A binder for this restriction endonuclease-like domain protein faces a mixed chemical problem. The site, formed by a helix and neighbouring strands, has greasy side chains that favor burial, interspersed with charged groups that need water or a polar partner. A 94-residue minibinder had to accommodate both.

Target sequence: MAATPEKKVKNKVVEVLKAHGVYYFFPATYGMGRSGVPDIICCYQGRFLAIECKAGAGKTTALQDRELDLIKKAGGVQMVVNEKTVGEVAVLLNVMKKTELSCK

Starting binder: ESILERVIKRAEKFIKEYSEKELEKKIEKLQKRLKKKHGDNIFTILELMAQVLATDEDKEFIEDIIEEMEDKIDEDLRKLGALLLAREKIIAAQ

This is the structural model for those sequences.
Amino acid sequence: MAATPEKKVKNKVVEVLKAHGVYYFFPATYGMGRSGVPDIICCYQGRFLAIECKAGAGKTTALQDRELDLIKKAGGVQMVVNEKTVGEVAVLLNVMKKTELSCK
Amino acid sequence: ESILERVIKRAEKFIKEYSEKELEKKIEKLQKRLKKKHGDNIFTILELMAQVLATDEDKEFIEDIIEEMEDKIDEDLRKLGALLLAREKIIAAQ
Repeated sequence: MAATPEKKVKNKVVEVLKAHGVYYFFPATYGMGRSGVPDIICCYQGRFLAIECKAGAGKTTALQDRELDLIKKAGGVQMVVNEKTVGEVAVLLNVMKKTELSCK
Repeated sequence: ESILERVIKRAEKFIKEYSEKELEKKIEKLQKRLKKKHGDNIFTILELMAQVLATDEDKEFIEDIIEEMEDKIDEDLRKLGALLLAREKIIAAQ
């Protein structure tokens, strides 16, 4: 079965996450729990990171926007990516590594 | 003089002019105006870069990233970067 365009974006993001050693998982609600939860939930360098994947001109829903705003207000990092912006995930992770919370 | 050096100098002027609360309002207003052209991802990246720069420990790393993105960082994004850096330096000094 061929992957959807959005799934292909998600797979590319996961490749970047693996390359950087990011802890991640895909929340599953099965119609229960919170609506609009981002596709990928991560912990990197002690920080919460959430990534929402979209294909092409696809846009976040109002429910997705609400969840992303709540994450940002809680101090988490969040990003919405498509085929053209997957590369920005690597830039984000490199900068996040420099904001590491542990003292040196 | 590099883009980053100009941004740092501009941030130092903003620190002298504005409180943290005033900077937050200016940042929010500017981001709303710029969202259509630039999207949100660059704002997130700039905010994290400002956090790094507030410590001065990794300036060269940030300079390298800015040089790679030079043609994508217009004058409005440079202003946003300076406002973000000013806010972060005020927070770090508290």

All structures and binding outcomes here were computed, and nothing was tested at the bench.

At the start, the binder's helix 3 laid I45, L48 and M49 against a patch formed by target M79, V91, L92 and V95, while N41 hydrogen-bonded to target E88 and the V80 backbone. Binder V52, D58 and F61 gathered around target K98. Each variant was compared with the current lead, initially this design.

## Variant 1: F61L, I65F

F61L with I65F, both in helix 4, came out behind in the prediction. The smaller L61 kept target K98 but traded N94 for V95, and F65 settled against target V91, which isoleucine had only grazed. Binder V52 also lost K98. Moving the aromatic ring along the helix did not pay, though neither mutation can be blamed alone.

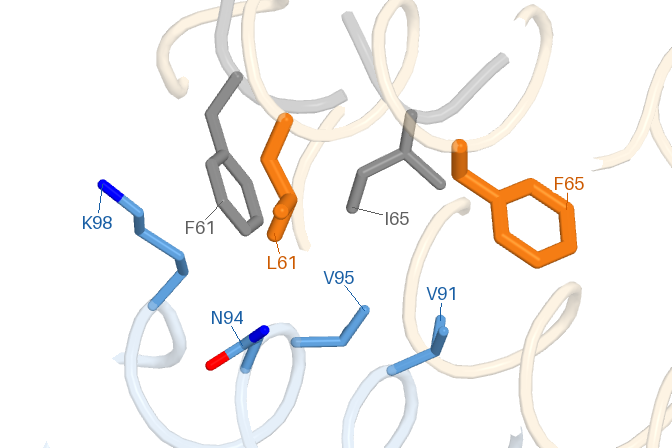
F61L and I65F near target V91, N94, V95 and K98, with old side chains gray, new ones orange and target residues blue. Here and below, any dashes link polar atoms that lie close in one sampled model; the text follows the consensus of the predictions, so the two can differ.

## Variant 2: V52F, F61L

Pairing V52F with F61L left the prediction about level, and the starting design stayed. In helix 3, F52 lay against target T99 instead of K98, and L61 scarcely reached K98. New contacts elsewhere, including a salt bridge from binder D64 to that lysine, may have compensated.

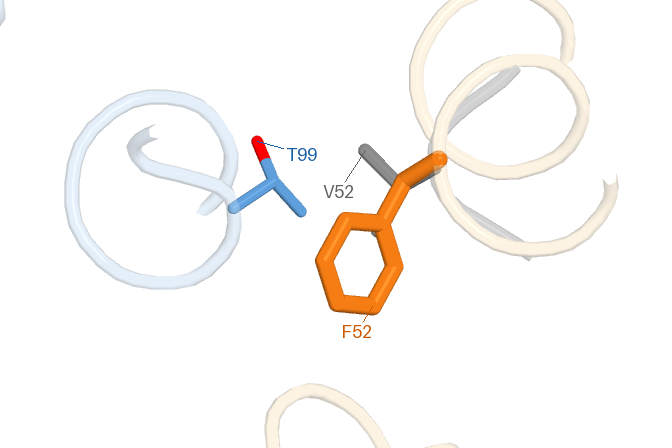
V52F beside target T99, with the old binder laid onto the new pose.

## Variant 3: Q31A, I45V

The prediction put Q31A with I45V far behind, with no reliable binding pose. Q31, in helix 2, had no lasting target contact, whereas I45 had rested on target M79 and V91. Trimming that hydrophobic contact is the likelier cause, although the mutations were not separated.

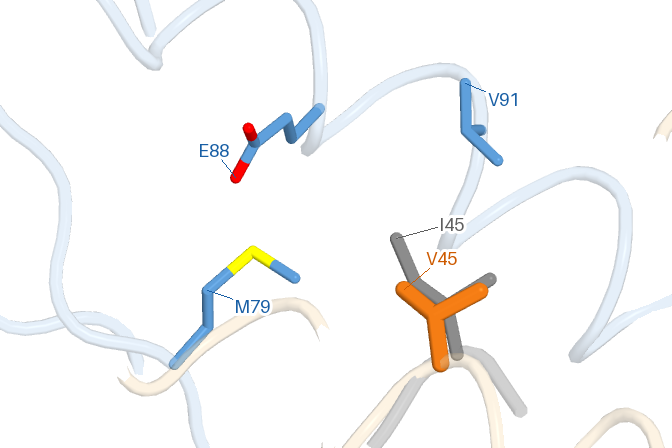
I45V with target M79, E88 and V91.

## Variant 4: N41I, D58F

N41I and D58F together fell behind in the prediction. I41 packed against target M79, T85, E88 and V89, but could not make asparagine's side-chain hydrogen bonds. In the loop, F58 spread over target K98, L101 and S102 without a salt bridge, and binder I45 lost M79. The added nonpolar contact apparently did not repay these losses.

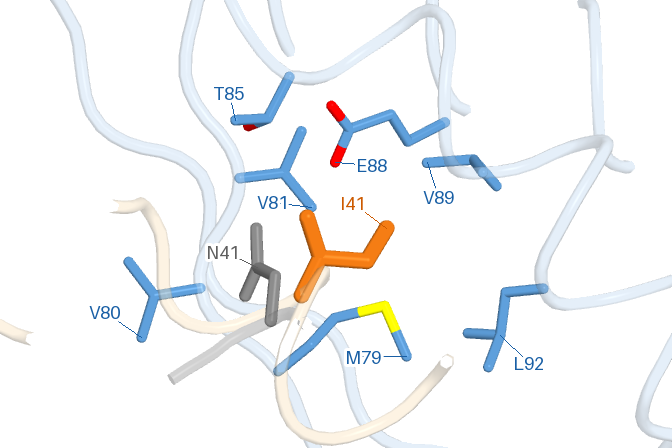
N41I among target M79, V80, V81, T85, E88, V89 and L92.

## Variant 5: Q51M, E57K, D58E

The combination of Q51M, E57K and D58E came out ahead in the prediction and became the current lead. M51, in helix 3, gave up a hydrogen bond to target R47, and loop position 57 had no steady partner before or after. The longer E58 preserved the salt bridge to target K98. These contacts do not explain the gain.

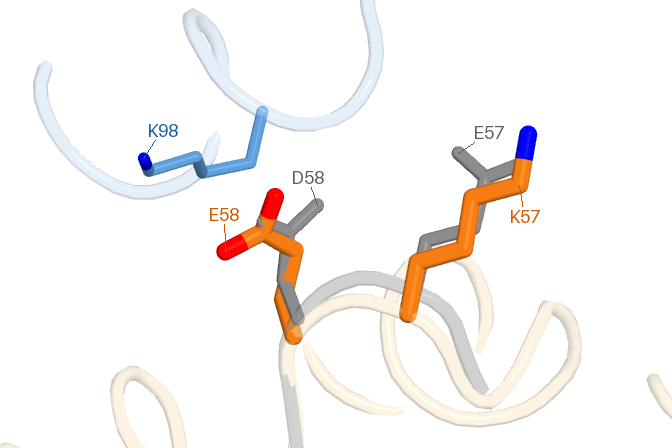
D58E and E57K near target K98.

## Variant 6: L48D, M51E, E58D

With L48D, M51E and E58D, the design dropped far behind in the prediction. D48 bridged to target R47 but left L92, placing a carboxylate against nonpolar V95. E51 only brushed target T99, and D58 still paired with K98. Binder I45 lost M79. Stripping water from a charge in the greasy patch was plausibly the main cost.

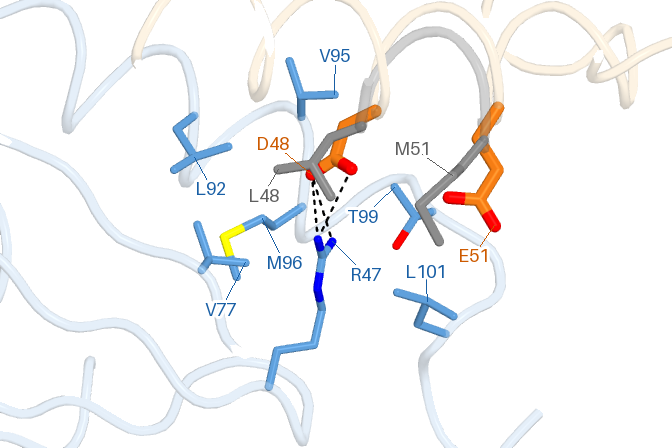
L48D and M51E with target R47, V77, L92, V95, M96, T99 and L101.

## Variant 7: F61L, K72I

F61L plus K72I also finished far behind in the prediction. In the current lead, F61 covered target N94, V95 and K98; leucine kept only K98, and binder E58 lost its salt bridge. Position 72, in helix 4, had no steady target contact in either form, so suspicion falls on the missing ring.

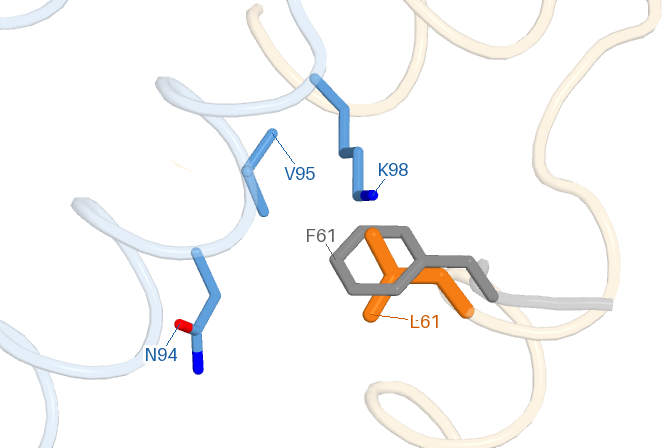
F61L against target N94, V95 and K98.

## Variant 8: K72R

K72R alone made no real difference to the prediction and was not kept. Arginine formed a salt bridge to target E88 that lysine had not. Such ion pairs, when exposed to water, often contribute little.

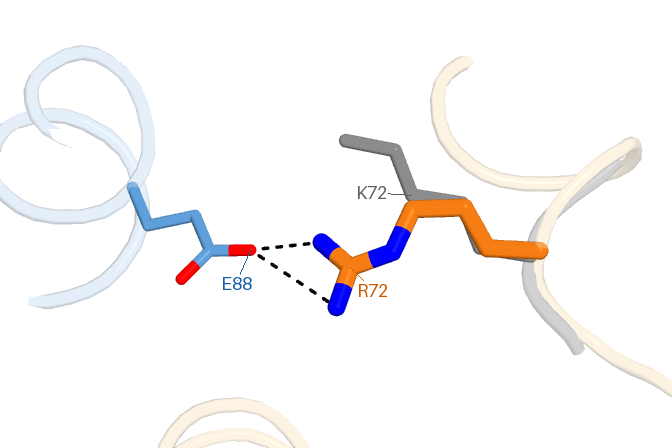
K72R and target E88.

## Variant 9: V52I, E58F, K72E

V52I, E58F and K72E came out behind in the prediction. I52 touched target K98 and T99 just as valine had, and E72 found no partner. F58 again gained target L101 and S102 at the expense of the K98 salt bridge. Together with variant 4, this suggests that an acid suited position 58 better than a ring.

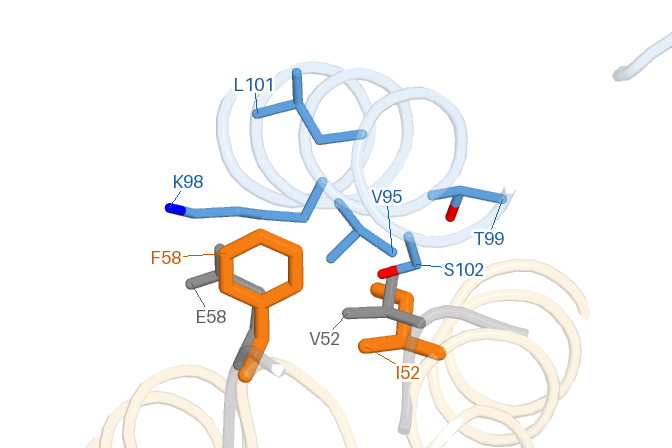
V52I and E58F with target V95, K98, T99, L101 and S102.

## Variant 10: E47K, L48V, M49R

Three helix 3 mutations, E47K, L48V and M49R, landed far behind in the prediction. The pose shifted: V48 touched target V77, L92 and V95, but R49 nearly lost methionine's hold on V95, and binder V52 and E58 lost their packing around K98. K47 had no steady contact. A charged group at 49 may have disrupted the hydrophobic face.

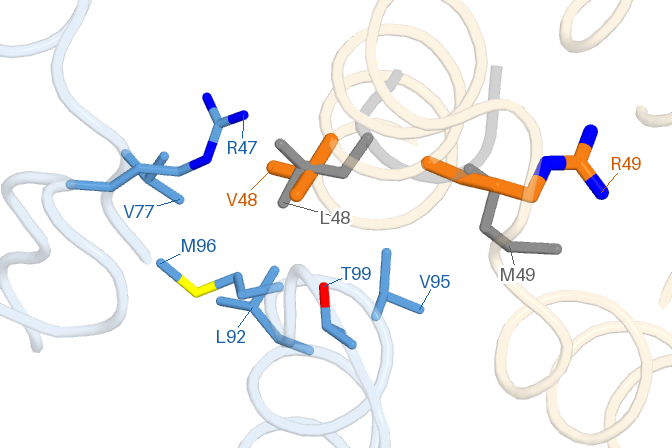
L48V and M49R with target R47, V77, L92, V95, M96 and T99.

## Variant 11: F61Y

F61Y moved ahead in the prediction and was carried forward. The ring no longer packed on target V95 but stayed against N94 and K98, and the new hydroxyl hydrogen-bonded to the N94 backbone. As the only mutation, it earns the credit, probably by adding a directional bond to existing packing.

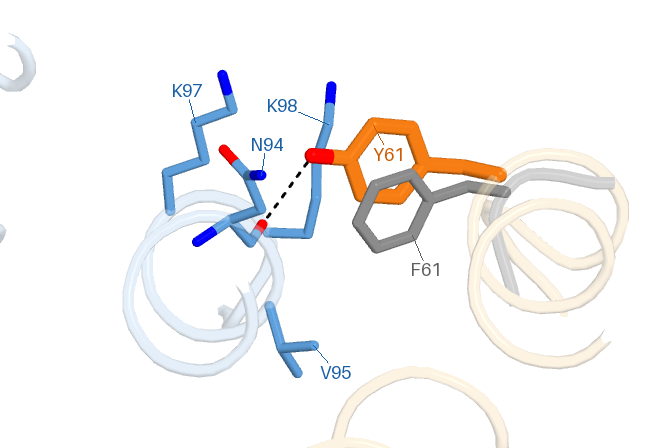
F61Y with target N94, V95, K97 and K98.

## Variant 12: E47R

E47R came out about even with the current lead in the prediction and was set aside. Glutamate had only skimmed target K72, and arginine made no steady contact. Binder L48 gained target M96, while binder K57 lost a salt bridge to target E100 seen in the current lead. Position 47 looked peripheral.

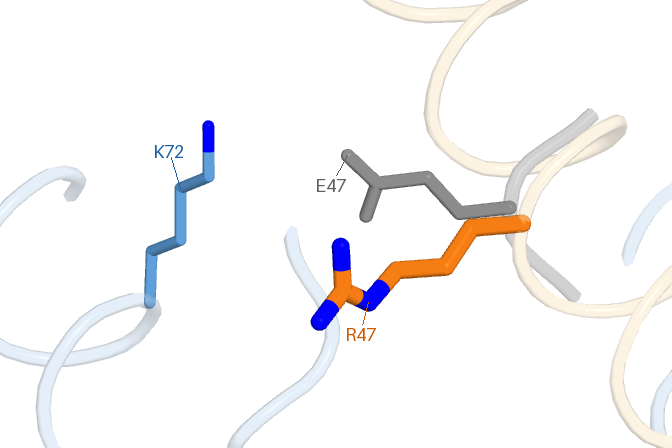
The binder's E47R near target K72.

## Variant 13: I45E, E47N, E58I

I45E, E47N and E58I trailed far behind in the prediction, and no dependable pose emerged. The set put a charge where I45 had packed against target M79, V91 and L92, and removed the acid paired with target K98. Either could matter more than the peripheral change at 47.

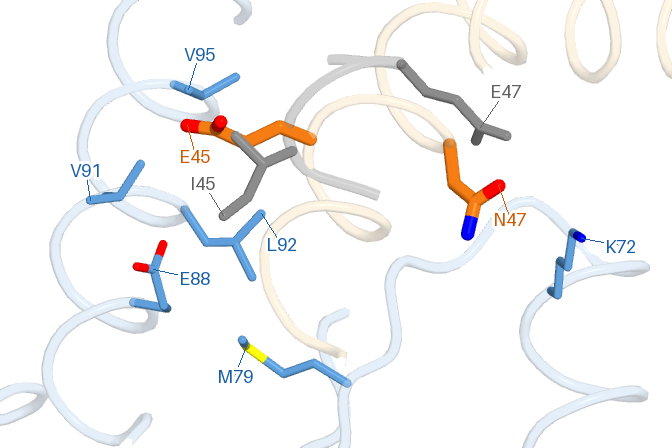
I45E and E47N with target K72, M79, E88, V91, L92 and V95.

## Variant 14: Y61L

On its own, Y61L came out far behind in the prediction. Leucine kept target K98 but lost both the packing and the hydrogen bond at N94; binder K57 also let go of target E100. Leucine seems a poor substitute for a ring here, tolerated only alongside V52F in variant 2.

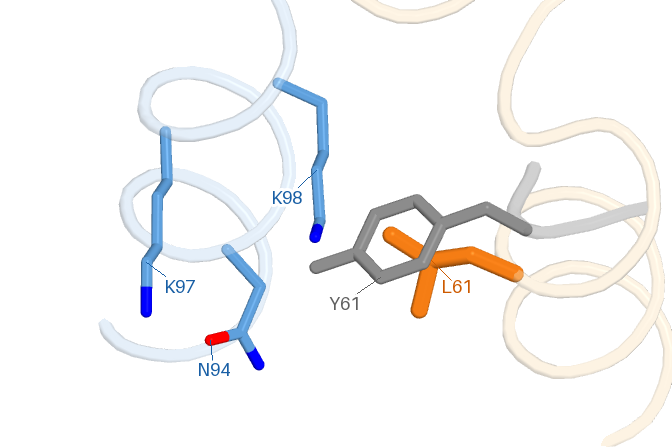
Y61L with target N94, K97 and K98.

## Variant 15: Y61H

Y61H ran level with the current lead in the prediction, so tyrosine stayed. Histidine retained the bond to the target's N94 backbone while packing on T99 instead. Binder V52 and K57 lost contacts, and N41, T44 and L48 gained some. A ring able to donate a hydrogen bond appears to be the useful feature.

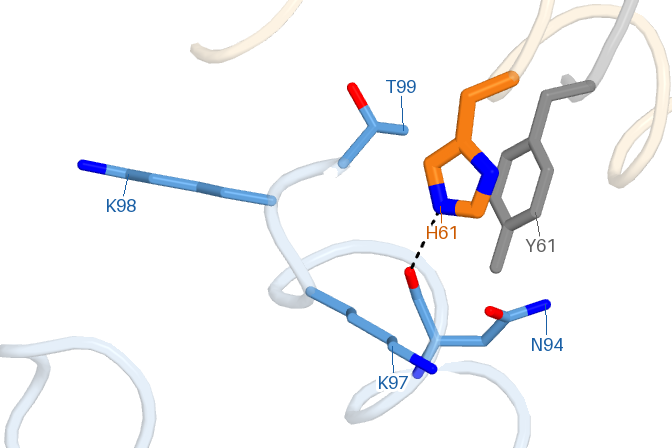
Y61H with target N94, K97, K98 and T99.

## Variant 16: I45F, K57A, E58K

The prediction placed I45F, K57A and E58K far behind, without a trustworthy pose. Phenylalanine may have crowded the space among target M79, V91 and L92. Meanwhile A57 could not pair with target E100, and K58 put a like charge where K98 had met an acid. Their separate costs are unknown.

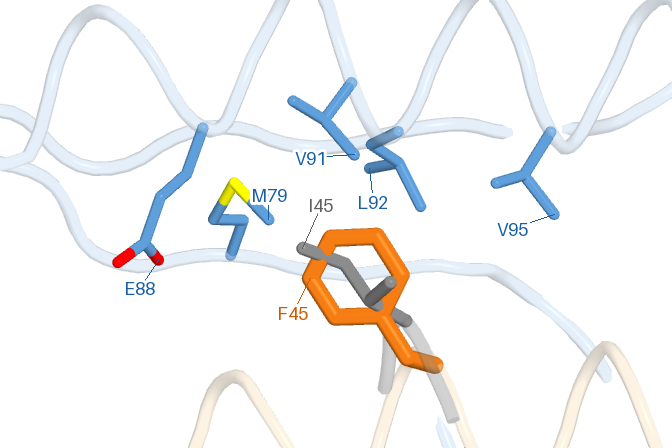
I45F with target M79, E88, V91, L92 and V95.

## Variant 17: I65Y

I65Y sent the design far behind in the prediction. Tyrosine pressed on target V91, which isoleucine had hardly reached, but binder I45 lost L92 and Y61 lost its bond to N94. As may have happened in variant 1, a bulky ring here seems to have disturbed neighbouring contacts.

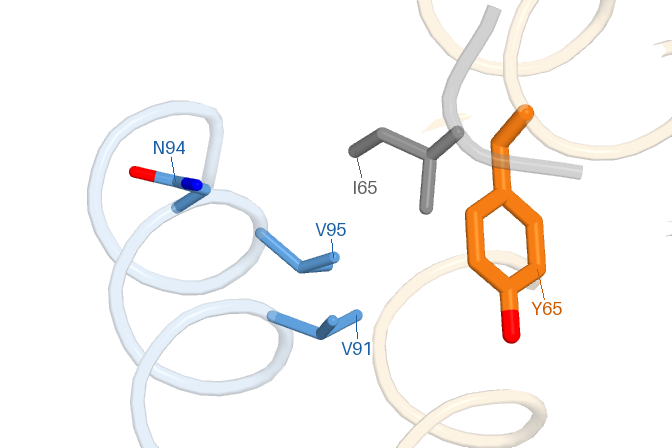
I65Y with target V91, N94 and V95.

## Variant 18: L48I, M51E

L48I with M51E came out ahead in the prediction and became the current lead. Position 48 stayed hydrophobic, shifting from target L92 to V95 and M96, and E51 formed a salt bridge with target R47, which methionine had only grazed. M51E had made no such bridge in variant 6, where D48 took that arginine, so its value probably depends on its neighbour. Neither mutation was tried alone.

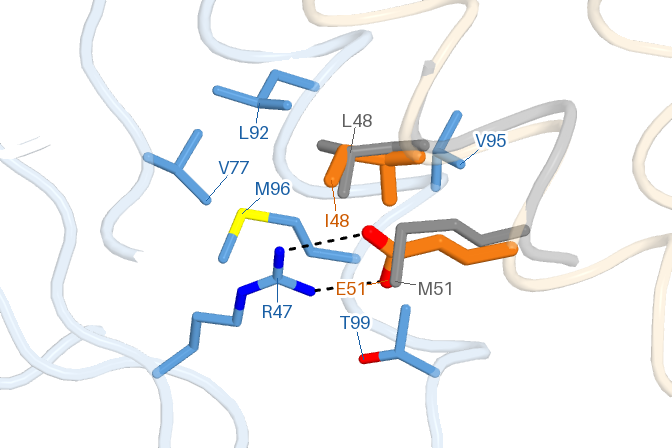
L48I and M51E with target R47, V77, L92, V95, M96 and T99.

## The resulting design

Variant 18 was the best overall, far ahead of the start in the prediction and with a confidently modelled interface. It carried L48I, Q51E, E57K, D58E and F61Y.

Final binder: ESILERVIKRAEKFIKEYSEKELEKKIEKLQKRLKKKHGDNIFTILEIMAEVLATDKEKEYIEDIIEEMEDKIDEDLRKLGALLLAREKIIAAQ

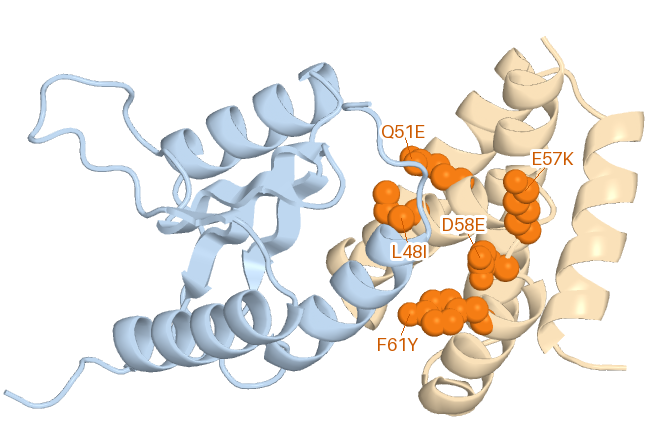
The final complex, with the target pale blue, the binder pale orange and side chains that differ from the start as orange spheres.

The predictions favor a hydrophobic centre on helix 3: isoleucine at 45 against target M79, V91 and L92, with I48 and M49 covering target V95 and M96, and V52 beside target K98 and T99. Around it they favor matched polar groups: N41 for target E88 and the V80 backbone, acids at 51 and 58 for target R47 and K98, and tyrosine or histidine at 61 for the target's N94 backbone. They disfavor leucine at 61 and large rings at 65. Judging from combined mutations, they also disfavor resizing I45, placing charges at 45, 48 or 49, and exchanging the polar contacts at 41 and 58 for more nonpolar surface.